A nanobody against a Bacteroidales peptidase S9 domain

One leucine on a target helix stands out at this site, because the starting nanobody meets it with both its framework and its CDR3. The target is a peptidase S9 prolyl oligopeptidase catalytic domain-containing protein from Bacteroidales. All structures and binding outcomes here are computed, not measured.

Target: MGSSAGGHLAATLSTHHTIQNRPAFQILLYPVISMDTTITHLGSYHQLLGAHPSKALVNLYSNELQVNTQTPPTFITLCHDDKTVSPENSIRYYQALLQNNISAEMHIYPKGGHGFAFNENFKYINPLLTSLKYWLSNTLKNL

Starting nanobody: QVQLQESGGGLVQAGGSLRLSCAASGNPFDLNAMGWYRQAPGKEREFVAAILGDDFTVYADSVKGRFTISRDNAKNTVYLQMNSLKPEDTAVYYCASLLVLYWGQGTQVTVSS

Computed backbone of the complex, before any changes:
Amino acid sequence: MGSSAGGHLAATLSTHHTIQNRPAFQILLYPVISMDTTITHLGSYHQLLGAHPSKALVNLYSNELQVNTQTPPTFITLCHDDKTVSPENSIRYYQALLQNNISAEMHIYPKGGHGFAFNENFKYINPLLTSLKYWLSNTLKNL
Amino acid sequence: QVQLQESGGGLVQAGGSLRLSCAASGNPFDLNAMGWYRQAPGKEREFVAAILGDDFTVYADSVKGRFTISRDNAKNTVYLQMNSLKPEDTAVYYCASLLVLYWGQGTQVTVSS
């Protein structure tokens, strides 16, 4: 499970693993996914890649481009109004999961911004927790 | 590499209690999601409980309200407290690391009527 920039780490582990260290599932909260400068979180981009990364390095760490048939089942959640990490990160990752026939579930809530996590004051906390628990229950049964 | 060792299994009468322990070692990131599964003779392995992070817990319907998963991070140990045990809880219980999938050796729990 990873949130924000930790979501990029979690997705990188999910797409760059060997068979022996493949995660059984991934849970991504408002994740950074891409290193495409039009949608990335620039702080995360500069911390990971430096000032002038090669195109090859950008592609390697754009996790939407690295999804494969061994990528684990994935749960994603985010808010439409996230101004810190563009929702395009999650949307592109979901499309890549779909194209590779990876089991995926995504929930986009209208409001909550960035960093809502499991905060009890998050307006959609109850639907979020309900969805996550059902998804985990089904995913864990199939291990 | 993750290593898991279960303990605490045994024979108990119906209605009784047992506490299973899973001593874990490995990268702390790999141990953030831990679970318990069980397998009765002639049946497939079934999910029992999981803990993600410190306190996000998920239970199978068959054990909800009777079983509690917990962890002690200082000891790198995950527990399964099993109360109100029934004969159908008889199985080999396996600890699992869920982020890097590893299984323990298993510990036998037998519930007599």

Numbering is sequential along each chain. The leucine is target L140, which binder Y37, F47 and L98 surround. CDR2 lies against the target helix spanning L129 to S137, while CDR3 follows the target loop from N21 to F25. Each variant is built on the baseline, the best design so far, and compared with it.

Variant 1. V58M is predicted to weaken binding. In CDR2, the binder's valine rests against target L136 and S137, whereas the methionine version yields no reliable pose. A longer, more flexible side chain may fit poorly so close to the helix.

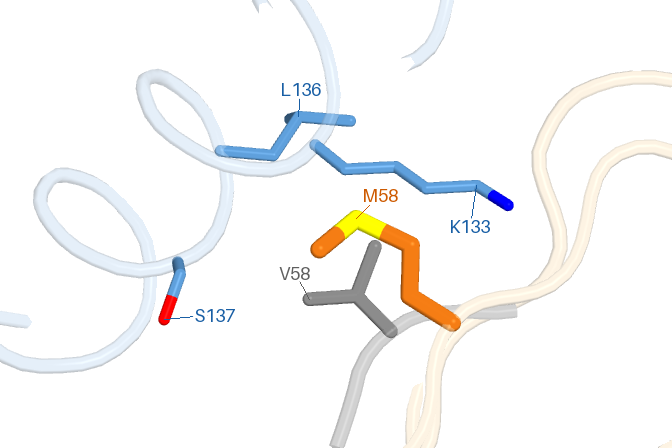
V58M near target K133, L136 and S137, with the old side chain in gray, the new one in orange and target residues in blue. These views use one predicted model apiece and draw its polar contacts as dashes; some don't hold up in repeat predictions, and the text doesn't count them.

Variant 2. A33I in CDR1 is predicted to be harmless, but brings no gain. The alanine only grazes target F25, and isoleucine makes fuller contact. However, binder Y37 loses its packing with target L140, binder L52 leaves target L136, and binder L98 loses its backbone hydrogen bond to target A24. These changes may cancel out, and the baseline stays.

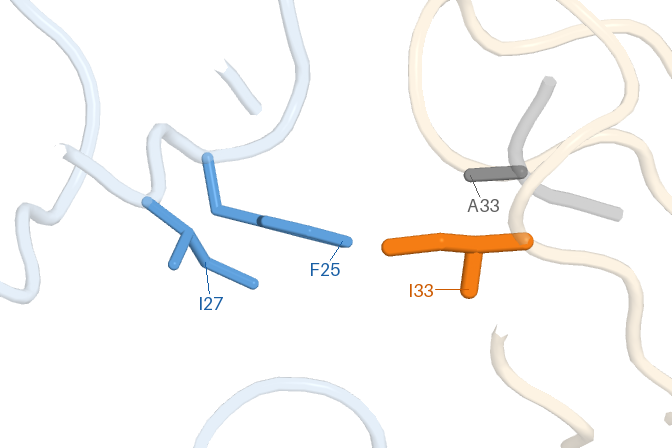
A33I beside target F25 and I27.

Variant 3. With F56Y, predicted affinity falls. This CDR2 phenylalanine lies among target L129, L132, K133 and L136, a largely nonpolar patch. The tyrosine version cannot be placed with confidence, perhaps because its hydroxyl adds length and finds no hydrogen-bond partner there.

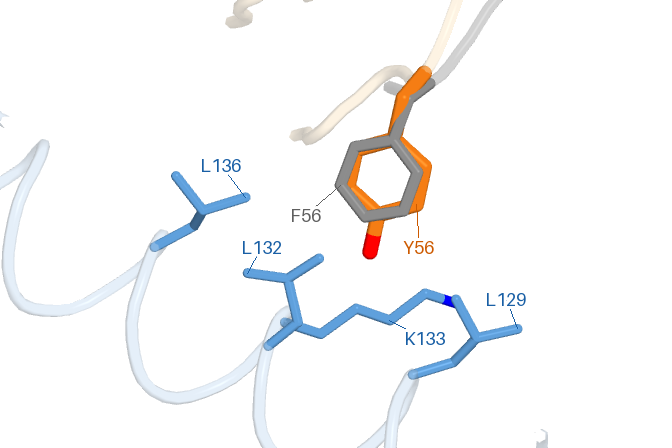
F56Y among target L129, L132, K133 and L136.

Variant 4. L52R underperforms in silico. The CDR2 leucine touches target F25 and L136, and with arginine the binding geometry becomes uncertain. Burying a charge between those hydrophobic side chains would probably be costly.

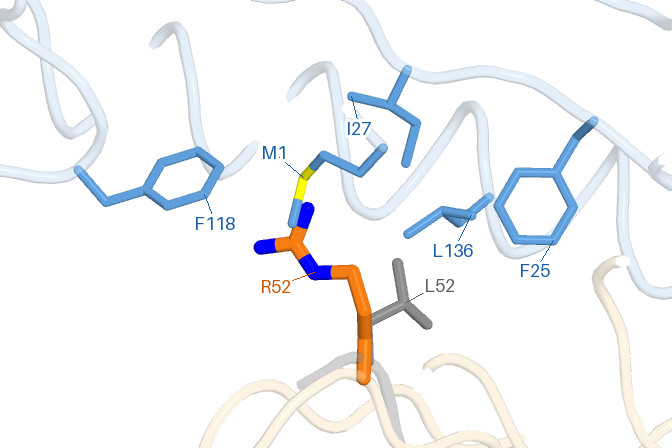
L52R laid onto the earlier design's pose, with target M1, F25, I27, F118 and L136.

Variant 5. The modelled interaction gets weaker with A50I. This CDR2 alanine sits at the edge of contact with target L140, and the isoleucine version has no dependable pose. The apparent gap may be too small for a branched side chain.

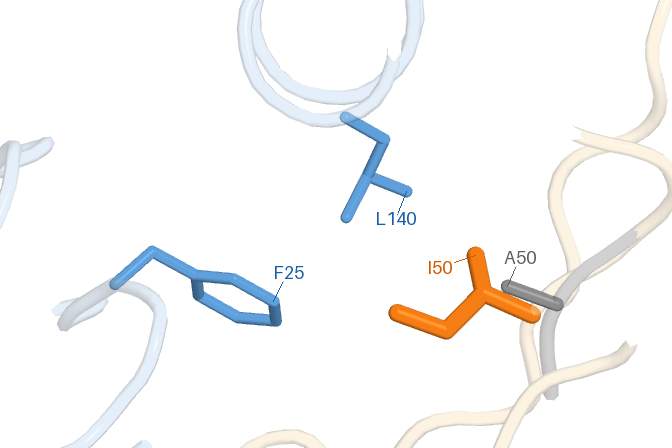
A50I near target F25 and L140.

Variant 6. Y102D is predicted to be harmful. The CDR3 tyrosine merely brushes target Q20, yet with aspartate no convincing complex emerges. So slight a contact does not explain the result.

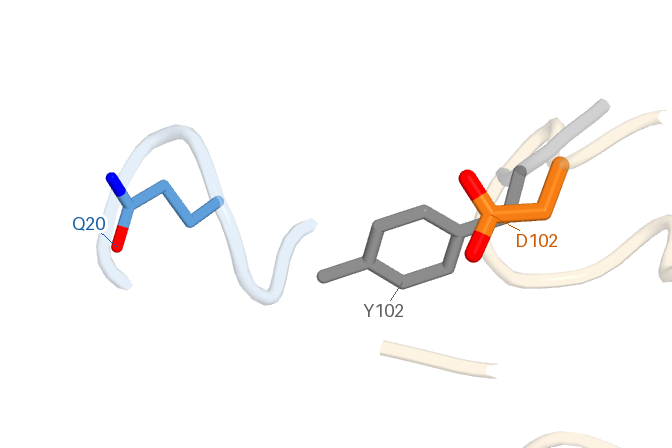
Y102D beside target Q20.

Variant 7. L98Y is predicted to strengthen binding. The CDR3 leucine touches target F25 and L140 and forms a backbone hydrogen bond with target A24. Tyrosine keeps all of this and adds packing against A24 and L143. Its broad ring probably fills the space between the target's loop and helix more completely. L98Y enters the baseline.

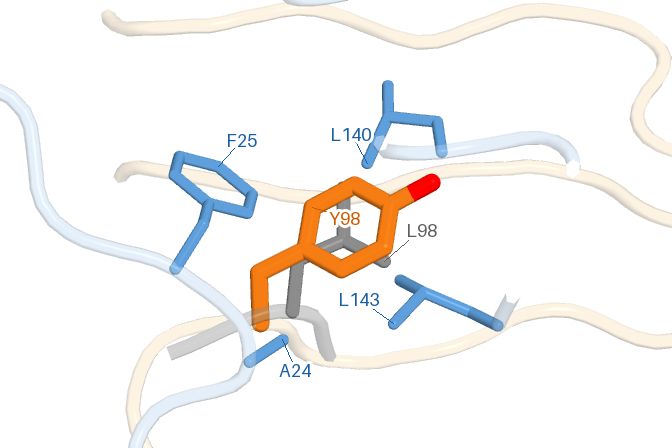
L98Y with target A24, F25, L140 and L143.

Variant 8. Predicted affinity rises with G53A. Neither residue has a lasting contact with the target from this CDR2 position, but neighbouring binder D54 now reaches target M1 and F118. Alanine restricts the backbone more than glycine does, so the benefit may come from shaping the loop. The mutation is carried forward.

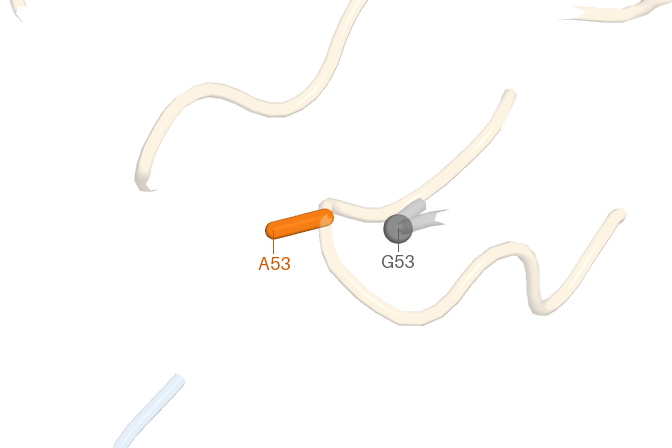
G53A, with no target residue close enough to be drawn.

Variant 9. F56Q/L99H underperforms the baseline in silico. Glutamine gives up the phenylalanine's hold on target L129, L132, K133 and L136, while CDR3 position 99 stays only marginally in touch with target R22 and P23. Binder L52 leaves target F25, and binder D54 leaves target M1 and F118. Gains elsewhere, including a backbone hydrogen bond from binder L101 to target R22, do not compensate. Lost hydrophobic contact at 56 is a plausible cause, though the two mutations are not separated.

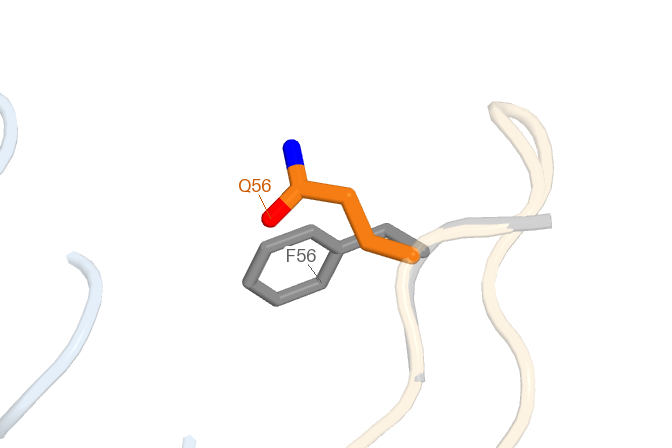
F56Q, with the old binder laid onto the new pose and no target residue close enough to be drawn.

Variant 10. V58A makes predicted affinity fall sharply. Alanine still touches target L136 but no longer reaches S137, which binder F47 picks up. The visible change is small for so large an effect. With methionine also disfavored, the position seems to need a side chain close to valine's size.

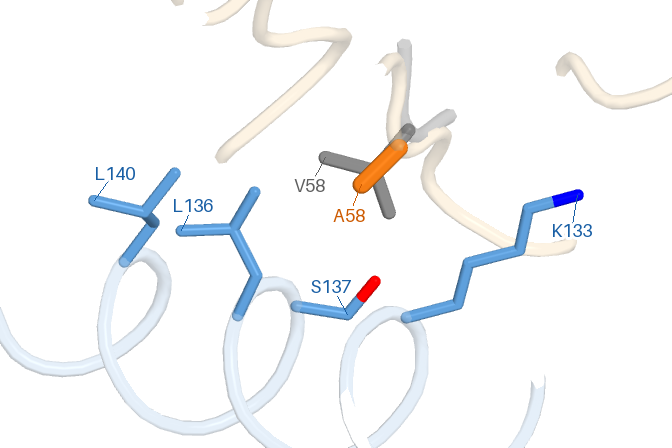
V58A with target K133, L136, S137 and L140.

Variant 11. Y98K is predicted to be very harmful. The tyrosine's contacts with target A24, F25, L140 and L143 give way to an unresolved pose. Lysine offers no flat ring and would bring a charge into this nonpolar pocket, which may account for the loss.

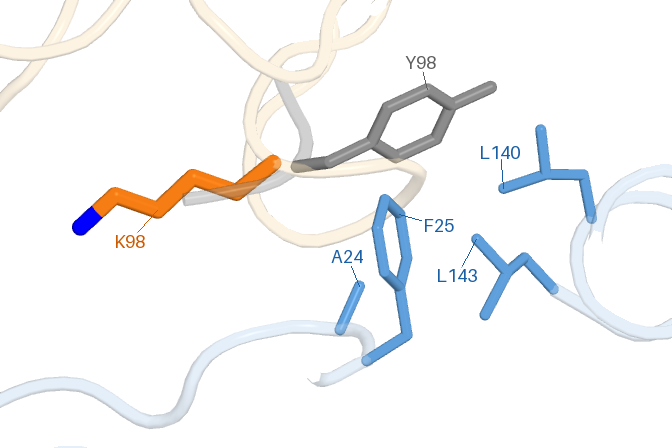
Y98K laid onto the earlier design's pose, with target A24, F25, L140 and L143.

Variant 12. With Y98I, the modelled interaction gets much weaker. The nanobody adopts a different pose, in which isoleucine touches target F118 instead of the tyrosine's partners, and the hydrogen bond to target A24 is gone. Since leucine supports the original pose, shape seems to matter alongside hydrophobicity, and branching next to the backbone may fit badly here.

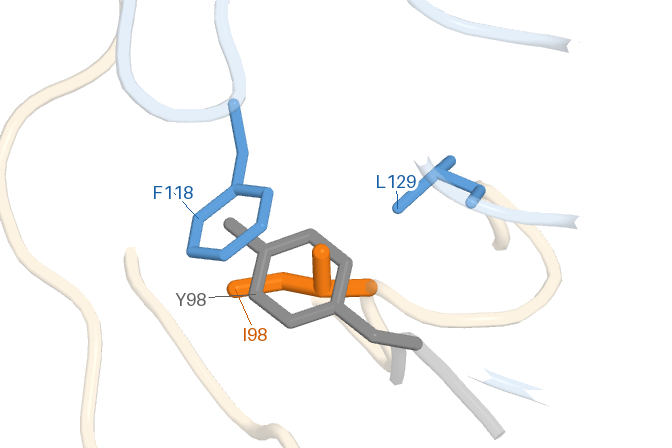
Y98I, with the old binder laid onto the new pose and target F118 and L129 drawn.

Variant 13. L52V/F56I outperforms the baseline in silico. Position 52 keeps target L136 and trades F25 and I27 for M1. Position 56 keeps target L132 and K133 and trades L129 and L136 for F118. Binder V58 shifts from target S137 to K133, and binder D54 releases target M1 and F118. Smaller nonpolar side chains may let CDR2 settle more snugly, but neither mutation can be credited alone. Both join the baseline.

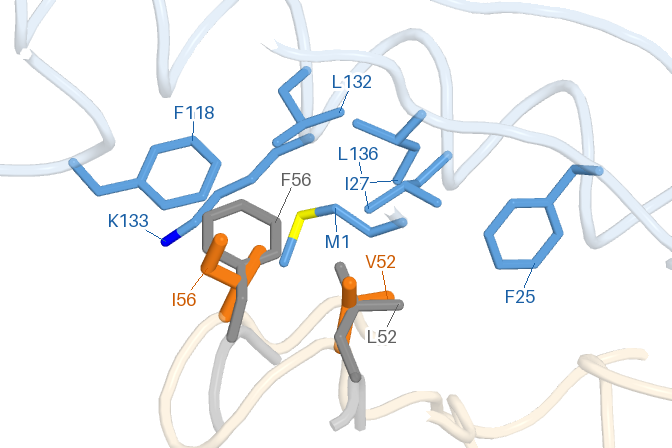
L52V/F56I with target M1, F25, I27, F118, L132, K133 and L136.

Variant 14. On this baseline, V58M is predicted to weaken binding greatly. Methionine retains the valine's contacts with target K133 and L136 and adds S137, but binder V52 loses target M1. The extra length may nudge CDR2 out of place, so touching more of the helix need not mean a better fit.

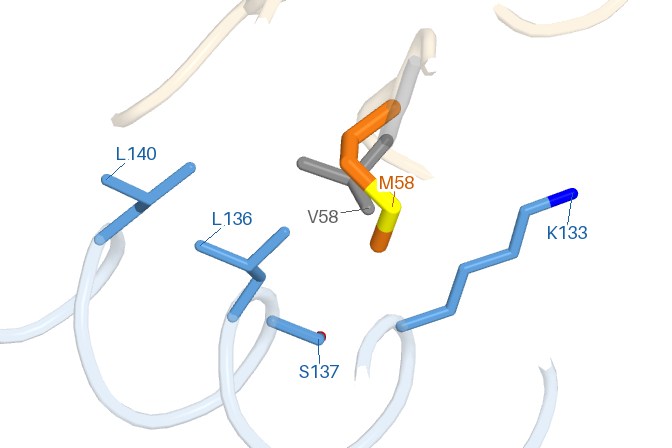
V58M with target K133, L136, S137 and L140.

Variant 15. Predicted affinity falls steeply with Y98S, and the model settles on no trustworthy arrangement. Serine has a hydroxyl, as tyrosine does, but is probably far too short to span target A24, F25, L140 and L143.

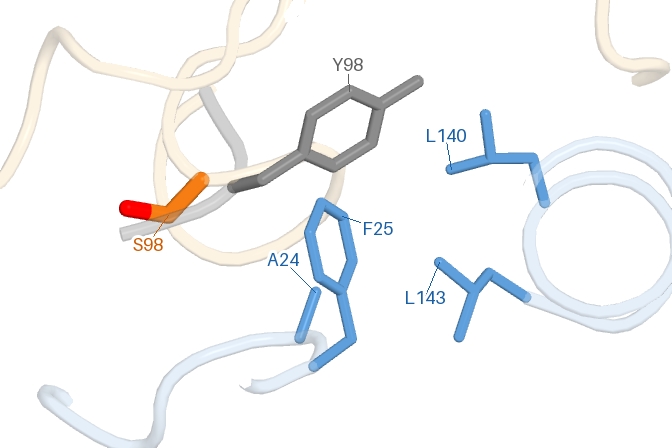
Y98S near target A24, F25, L140 and L143.

Variant 16. Y98K, now combined with the revised CDR2, underperforms by a wide margin in silico. As before, the pose becomes uncertain once the ring against target F25 and L140 is gone. The CDR2 changes apparently cannot make up for lysine in this pocket.

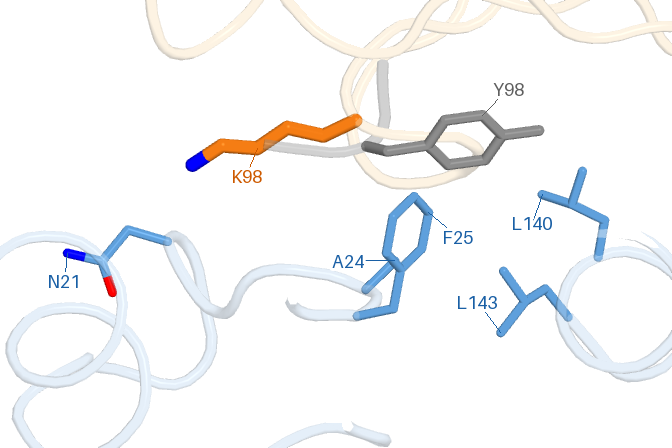
Y98K with target N21, A24, F25, L140 and L143.

Variant 17. V58M/V100I makes the modelled interaction far weaker. Methionine keeps target K133 but swaps L136 for S137, while CDR3 isoleucine touches target N21 just as valine does. Binder V52 loses target M1 and binder I56 loses target L132. In exchange, binder Y37 reaches target L143 and binder L101 forms a backbone hydrogen bond with target R22. V58M alone suffers a large predicted loss on this baseline, so it is the likely cause, and V100I does not rescue it.

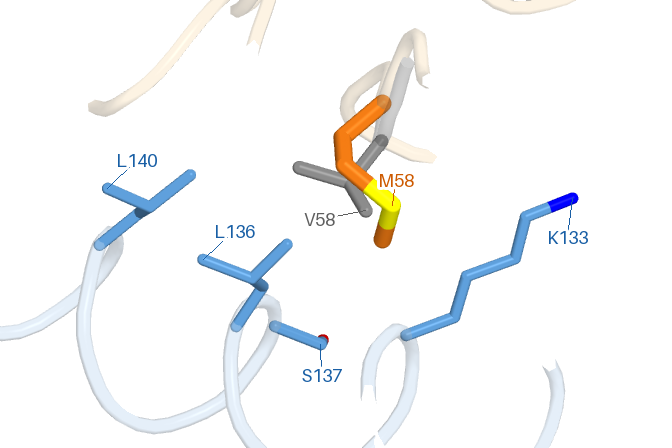
V58M in the double mutant, with target K133, L136, S137 and L140.

The best design is variant 13, which carries L52V/G53A/F56I/L98Y. It far outperforms the starting nanobody in silico, although its predicted interface is only moderately confident.

Final sequence: QVQLQESGGGLVQAGGSLRLSCAASGNPFDLNAMGWYRQAPGKEREFVAAIVADDITVYADSVKGRFTISRDNAKNTVYLQMNSLKPEDTAVYYCASYLVLYWGQGTQVTVSS

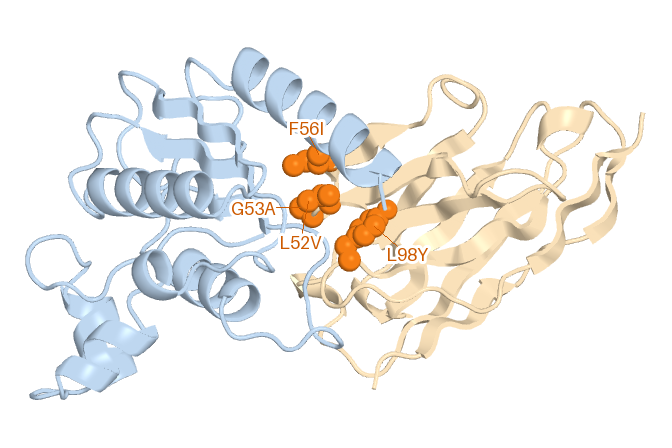
The final complex, with the target in pale blue, the binder in pale orange and side chains that differ from the start as orange spheres.

Against this target, the predictions favor a mostly nonpolar interface with closely matched shapes. Binder position 98 is central: tyrosine spans target A24, F25, L140 and L143 while its backbone hydrogen-bonds to A24. Leucine does less well, and lysine, serine and isoleucine fare far worse than tyrosine.

In CDR2, the predictions favor compact hydrophobic residues. Binder V52 and I56, tested as a pair, cover target M1, F118, L132, K133 and L136. Valine at 58 suits the helix better than alanine or methionine, and alanine at 53 appears to help indirectly. Arginine at 52, tyrosine at 56, isoleucine at 50, aspartate at 102 and the F56Q/L99H pair are all disfavored.

The remaining contacts support this core in the model, though none is tested by a single mutation. Binder V100 and L101 lie against target N21 and A24. In the framework, Y37 and R45 hydrogen-bond to the backbones of target L140 and L143, respectively, F47 rests on target L140 and K141, and W103 covers target L143.